Female-specific histamine-binding protein 1 is a lipocalin from the saliva of the tick Rhipicephalus appendiculatus. The site considered here is a stretch of β-sheet and its neighbouring loops, which a 68-residue minibinder meets with three strands and a C-terminal tail. Structures and outcomes alike are computed predictions, with nothing measured in a laboratory.

Target sequence: DKPVWADEAANGEHQDAWKHLQKLVEENYDLIKATYKNDPVWGNDFTCVGTAAQNLNEDEKNVEAWFMFMNNADTVYQHTFEKATPDKMYGYNKENAITYQTEDGQVLTDVLAFSDDNCYVIYALGPDGSGAGYELWATDYTDVPASCLEKFNEYAAGLPVRDVYTSDCLPE

Starting binder: GKYYPYRFFVRAPNGSVYSFLSDSDTDDVVLEFKKEAVELAKEDSDDDLDDLEAEDIQVIIFPFIYEN

The two are predicted to dock like this:
Amino acid sequence: DKPVWADEAANGEHQDAWKHLQKLVEENYDLIKATYKNDPVWGNDFTCVGTAAQNLNEDEKNVEAWFMFMNNADTVYQHTFEKATPDKMYGYNKENAITYQTEDGQVLTDVLAFSDDNCYVIYALGPDGSGAGYELWATDYTDVPASCLEKFNEYAAGLPVRDVYTSDCLPE
Amino acid sequence: GKYYPYRFFVRAPNGSVYSFLSDSDTDDVVLEFKKEAVELAKEDSDDDLDDLEAEDIQVIIFPFIYEN
Repeated sequence: DKPVWADEAANGEHQDAWKHLQKLVEENYDLIKATYKNDPVWGNDFTCVGTAAQNLNEDEKNVEAWFMFMNNADTVYQHTFEKATPDKMYGYNKENAITYQTEDGQVLTDVLAFSDDNCYVIYALGPDGSGAGYELWATDYTDVPASCLEKFNEYAAGLPVRDVYTSDCLPE
Repeated sequence: GKYYPYRFFVRAPNGSVYSFLSDSDTDDVVLEFKKEAVELAKEDSDDDLDDLEAEDIQVIIFPFIYEN
């Protein structure tokens, strides 16, 4: 059973994974809201999650993605370095998902449910391919575009929602 | 308290990561933090890192947005 937004003819123009990875090289994004609390990489009760990418490789179609985050393991900031590659989910002809290879050998897939110039919505899959939840990302946590917020609220309807990156994350 | 527009993460090939706050993201600052990461990795590790140099250090910069 695929999500309602997984309709390439209707939504594919907002779900281009390679274009999305290219945008990550140009702008950093913060995780604004999520519908789940525990992640196989970011840990339990994760907060203050940010992402950036560098070293885009056109020939191999990959980028080096970095995540910074905090969790209940009581460290200031933790990080991961992951190789990100576009992928296809739900029978799409074009790549609509990102597969991450972690340093410890895990392979995790995020599906791009919606994207816009400064924001995007992710459907995160667990290690077994089952859905873990939704994520709302933006370049500016103080000014989240209405387009992505509306899509996140629509797709995450009925799920618990929490704020992840807030002004509490600043290093003052 | 003062704010700093940038947080740097610098990573040595052995997996060690150090972070720094800075008011600048110029090439000179990047190189400075890479060199510091080399020295820290050599001091913190039992591994033989004699050949480690600044060019081996990966860096990522996270800018912070402060409201006016």

Each step is compared with the best design so far, called the reference. The first is F9→L/I60→A. Binder F9, on the first strand, rests against target W66 and M68, while binder I60, on the third, touches target A52, Q54 and W66. The variant is predicted to bind far more tightly and becomes the reference. L9 keeps both partners and adds target H79, while A60 retains only W66. Elsewhere, binder R7 reaches target M68, and binder Y66 hydrogen-bonds to the backbone of target P171. Smaller side chains may let the surfaces settle together, though this step cannot divide the credit.

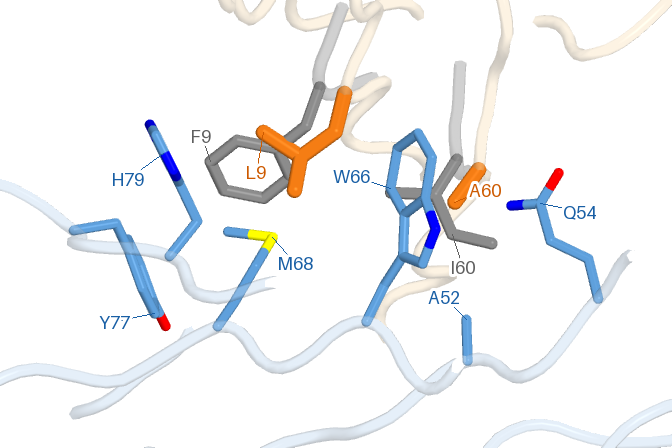
F9→L/I60→A near target A52, Q54, W66, M68 and H79, with old side chains gray, new ones orange and target residues blue. Dashes in these pictures mark polar contacts in a single prediction; a bond that most other predictions lack is treated as absent in the text.

F64→L alters a tail residue that lies against target L170 and P171. The change greatly destabilizes the modelled complex and is set aside. No reliable binding arrangement emerges, so one can only suppose that leucine fails to replace the broad ring, a shape that often pairs well with proline.

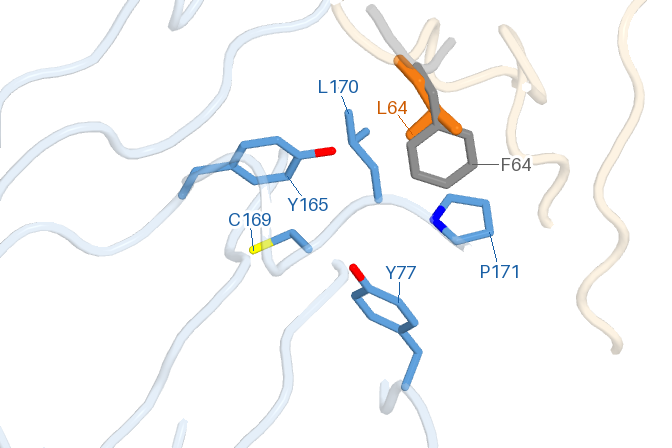
F64→L with target Y77, Y165, C169, L170 and P171.

R7→F replaces a first-strand arginine that touches target M68 and Y77. Predicted binding shows no clear movement, and R7 stays. The phenylalanine keeps M68 but not Y77. Binder A60 gains target Q54, binder F64 takes over from L9 at target M68, and binder R11 loses a salt bridge to target E103. These shifts may cancel, and the charge at position 7 seems dispensable.

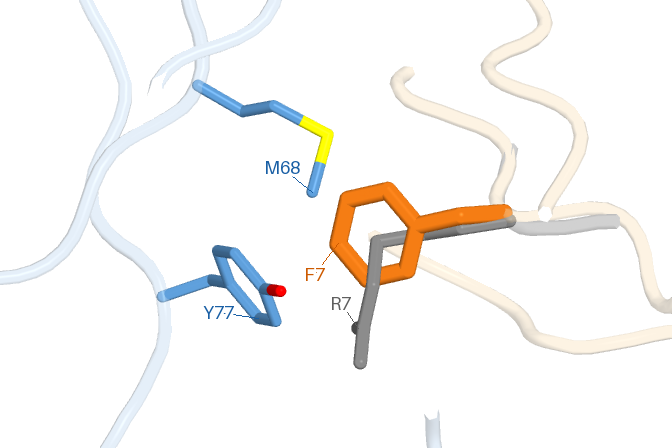
R7→F beside target M68 and Y77.

E67→L changes the tail glutamate that meets target T142. Computed binding drops steeply, so the reference stands. The variant cannot be placed with confidence. A polar side chain may suit this edge of the site, but the original contact hardly explains so large an effect.

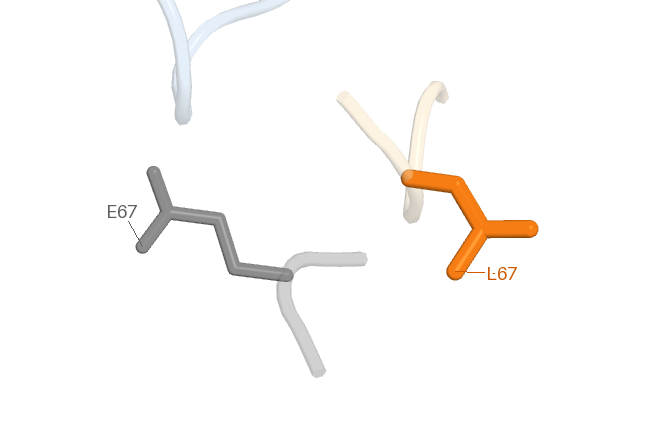
E67→L, with the old binder laid onto the new pose and no target residue near enough to draw.

P63→N/I65→N puts asparagines where the third strand runs into the tail. Binder P63 touches target N28, and binder I65 leans on target D140 while making a backbone hydrogen bond to target Y141. Under these changes, predicted binding is much worse, and neither is kept. The model finds no convincing placement. Losing the nonpolar bulk of isoleucine could matter, as could a more flexible backbone, and either change may be responsible.

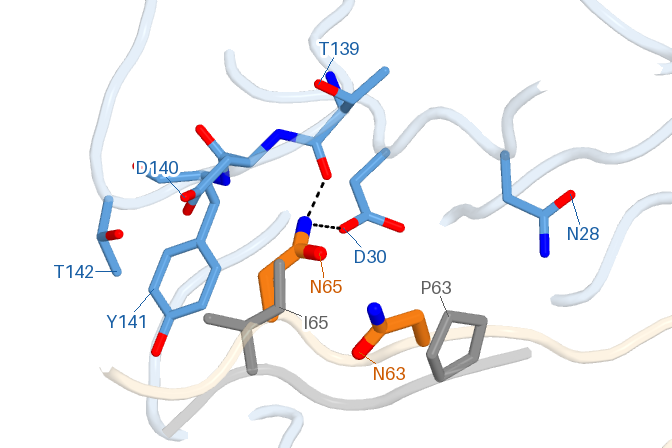
P63→N/I65→N with target N28, D140, Y141 and T142.

P63→V changes only the proline that touches target N28. With valine installed, the design is expected to be a superior binder, and it becomes the reference. V63 makes a backbone hydrogen bond to N28. Valine favours extended strands and has the amide hydrogen that proline lacks, both plausible advantages here. Asparagine has that hydrogen too, but is a poorer strand former and was tried only alongside another change.

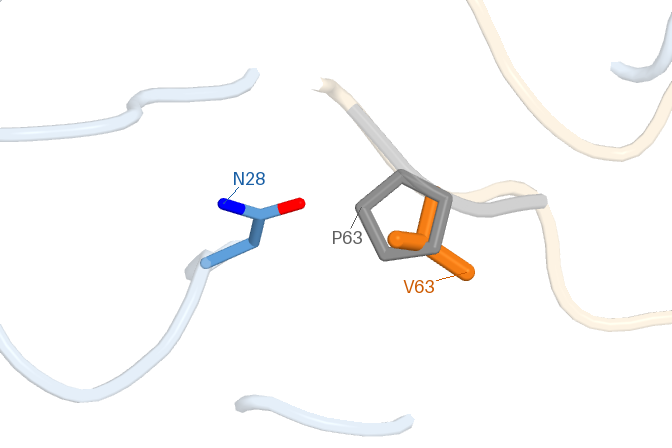
P63→V beside target N28.

F62→W/Y66→M alters two aromatic residues. Binder F62 covers target G50, T51, A52, W66 and M68, while binder Y66 touches target L170 and hydrogen-bonds to the backbone of target P171. The complex is predicted to hold together far less tightly, and the pair is dropped. Its geometry is too uncertain to read. Tryptophan may be too large for the space over the target's glycine and alanine, and methionine lacks the tyrosine hydroxyl, but the effects cannot be separated.

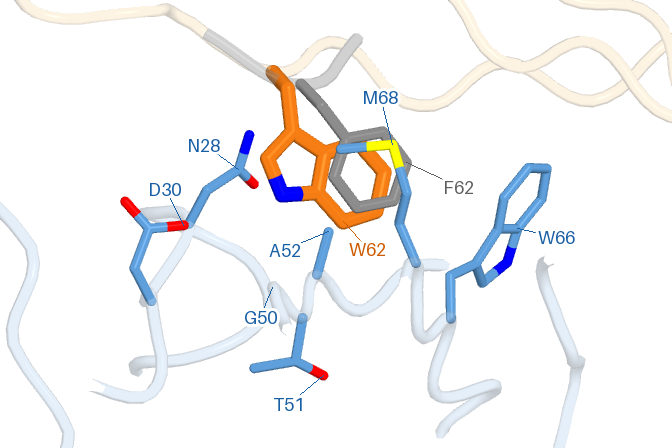
F62→W with target G50, T51, A52, W66 and M68.

Q58→Y replaces a third-strand glutamine that hydrogen-bonds to target E64 and touches target W66. In the prediction this strongly destabilizes the complex, and the reference is retained. There is no dependable structure to inspect, though a rigid ring may fit poorly where a slender polar chain lay.

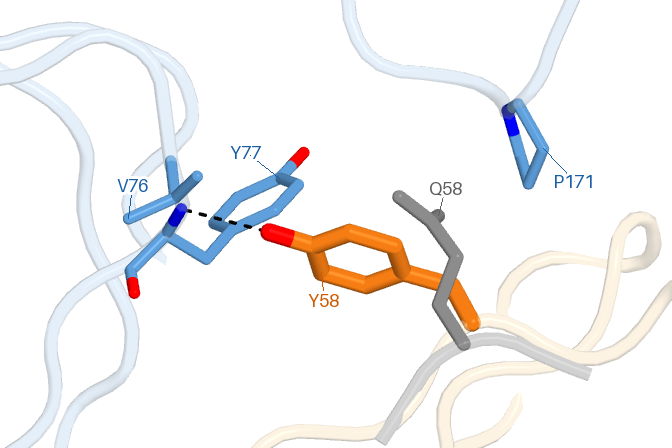
Q58→Y, with the old binder laid onto the new pose, near target V76, Y77 and P171.

G1→M adds a side chain at the binder's N-terminus, which has no lasting contact with the target. Expected binding moves neither up nor down to any clear degree, so glycine remains. M1 reaches target E172, while the hydrogen bonds from binder Q58 to target E64 and from the backbone of binder V59 to target Q54 disappear. A contact between two chain ends probably offers little, or is offset by those losses.

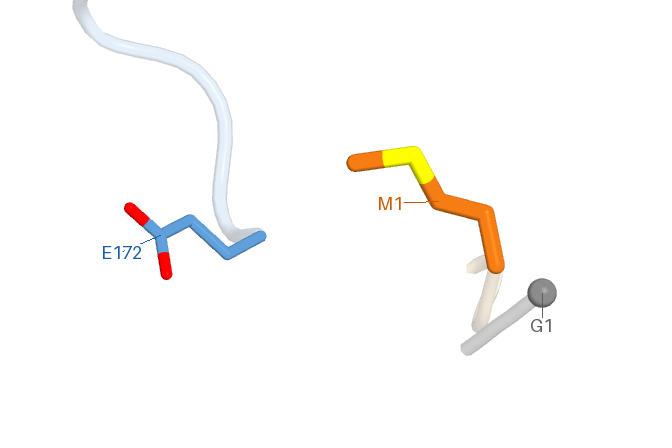
G1→M beside target E172.

Q58→E puts a charge on the side chain that meets target E64 and W66. Predicted binding rises slightly, and the change is carried forward. E58 stays against W66 and hydrogen-bonds to target N55, and binder A60 gains contact with target Q54. Unlike tyrosine, glutamate preserves the shape of glutamine. Its negative charge sits close to that of target E64, however, which may limit the benefit.

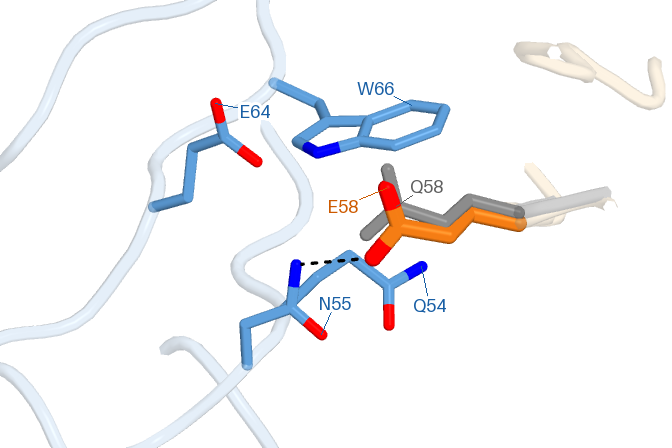
Q58→E among target Q54, N55, E64 and W66.

F62→Y/Y66→L adds a hydroxyl to the ring covering target G50, T51, A52, W66 and M68, and replaces the tyrosine that holds target L170 and P171. Modelled binding is far worse under this pair, which is discarded. Y62 keeps G50 and M68, touches target N28 and hydrogen-bonds to target D30 and Y165, but leaves T51, A52 and W66. L66 finds no steady partner. Binder Y3 moves against the target's C-terminal residues, while binder L21 loses target P171 and binder L9 loses target H79 and F81. The new contacts apparently do not repay the lost packing, although neither change can be blamed alone.

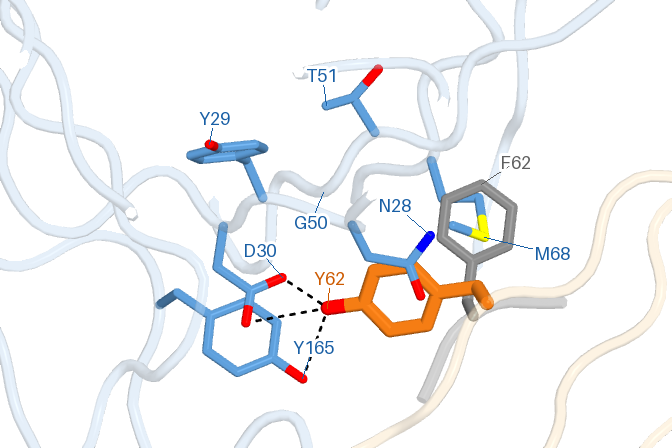
F62→Y with target N28, D30, G50, M68 and Y165.

R7→L/V59→M involves the arginine lying on target M68 and Y77 and a third-strand valine whose backbone hydrogen-bonds to target Q54. With both installed, the design is predicted to be a much inferior binder, and the reference holds. L7 keeps only Y77, and M59 merely grazes Q54. Binder L9 loses target M68, H79 and F81, while gains elsewhere include a salt bridge from binder R11 to target E103. Since phenylalanine is tolerated at position 7, lost charge is an unlikely sole cause. Leucine's shorter reach or a disturbed third strand could be at work.

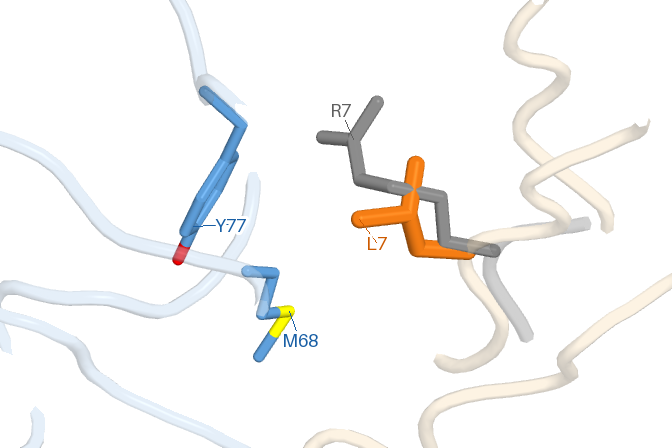
R7→L beside target M68 and Y77.

A60→I restores the starting residue where alanine now touches target Q54 and W66. This variant is computed to bind far less tightly, so alanine stays. No trustworthy arrangement is found. The branched side chain probably crowds the target's tryptophan, which suggests that alanine contributed to the gain in the first step, although the binder has since changed at other positions.

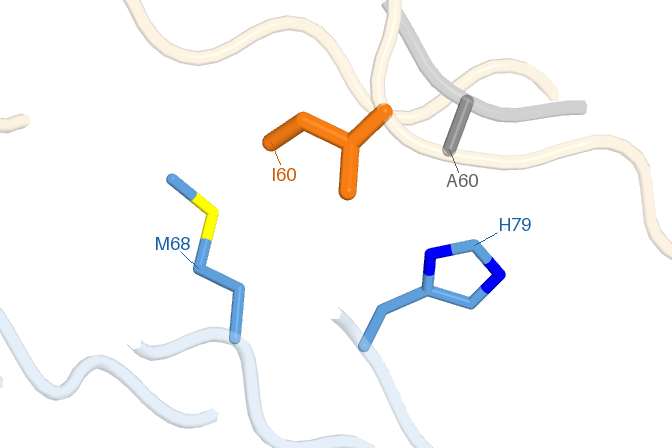
A60→I, with the old binder laid onto the new pose, near target M68 and H79.

R11→F replaces a first-strand arginine that, in the reference, forms a salt bridge with target E64 and lies against target W66 and F81. The predicted complex is severely destabilized, and the change is rejected. The binder's position becomes uncertain. Arginine can both lie along aromatic rings and pair with an acid, and phenylalanine presumably supplies only the first of these.

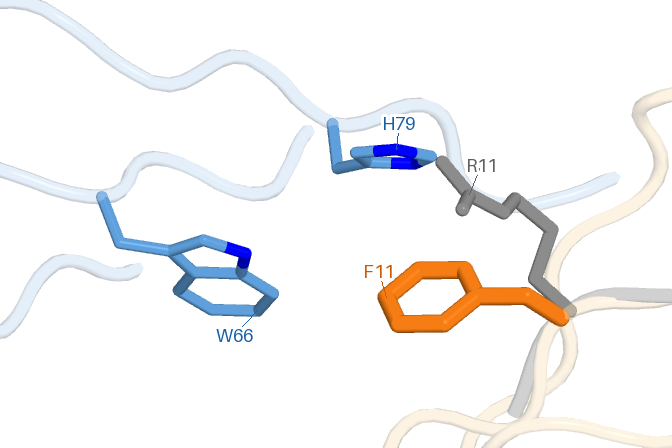
R11→F, with the old binder laid onto the new pose, near target W66 and H79.

L21→G/Y66→L alters two partners of target P171. Binder L21 touches it from the second strand, and binder Y66 bonds to its backbone while resting on target L170. Expected binding falls sharply, and both original residues are kept. No credible placement results. The hold on the target's C-terminal loop may be lost, and glycine could also weaken the binder's own sheet.

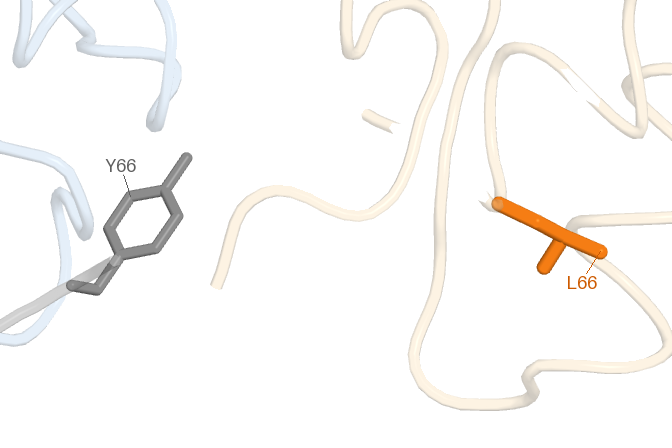
Y66→L, with the old binder laid onto the new pose and no target residue within drawing range.

L9→M exchanges the leucine set among target W66, M68, H79 and F81 for an unbranched side chain. Predicted binding is essentially unaffected, and leucine stays. M9 keeps all of these partners except M68, which binder F64 now touches, and binder F62 loses target G50. The patch seems to accept either medium-sized nonpolar residue.

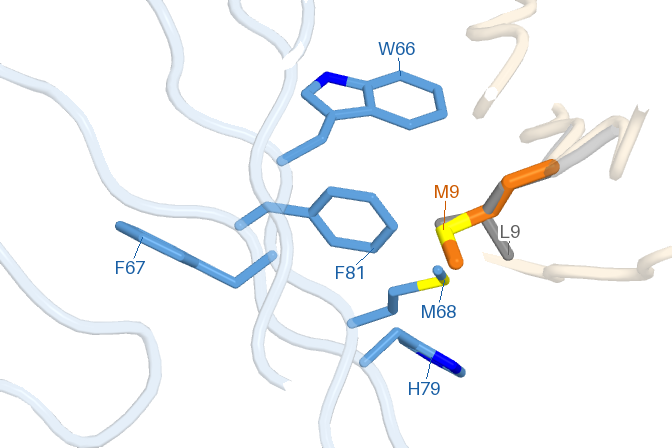
L9→M among target W66, M68, H79 and F81.

The best design overall carries F9→L/Q58→E/I60→A/P63→V. It is predicted to bind far better than the starting binder, with moderate confidence in the modelled interface.

Final binder: GKYYPYRFLVRAPNGSVYSFLSDSDTDDVVLEFKKEAVELAKEDSDDDLDDLEAEDIEVAIFVFIYEN

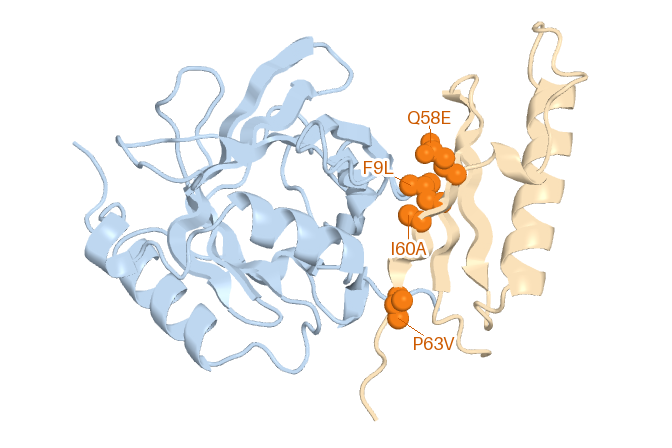
The whole final complex, with the target pale blue, the binder pale orange and side chains that differ from the start as orange spheres.

The predictions favour a binder that fits closely around target W66 and M68. On the binder, this means leucine or methionine at position 9, a small residue at 60, and arginine at 11 to combine aromatic contact with a salt bridge. Position 58 suits a slender polar side chain, with glutamate slightly ahead of glutamine, and position 7 accepts arginine or phenylalanine. The third strand supplies backbone hydrogen bonds from V59 to target Q54 and from I61 and V63 to target N28, with valine preferred to proline at 63. In the tail, the predictions favour phenylalanine at 64 against target L170 and P171, and glutamate at 67.

Binder L21, V59, F62, I65 and Y66 also appear worth keeping, though the evidence for them comes only from paired changes. The changes to avoid are added bulk at 60, aromatic rings at 11 or 58, leucine at 64 or 67, and combinations that give up broad packing in exchange for new hydrogen bonds.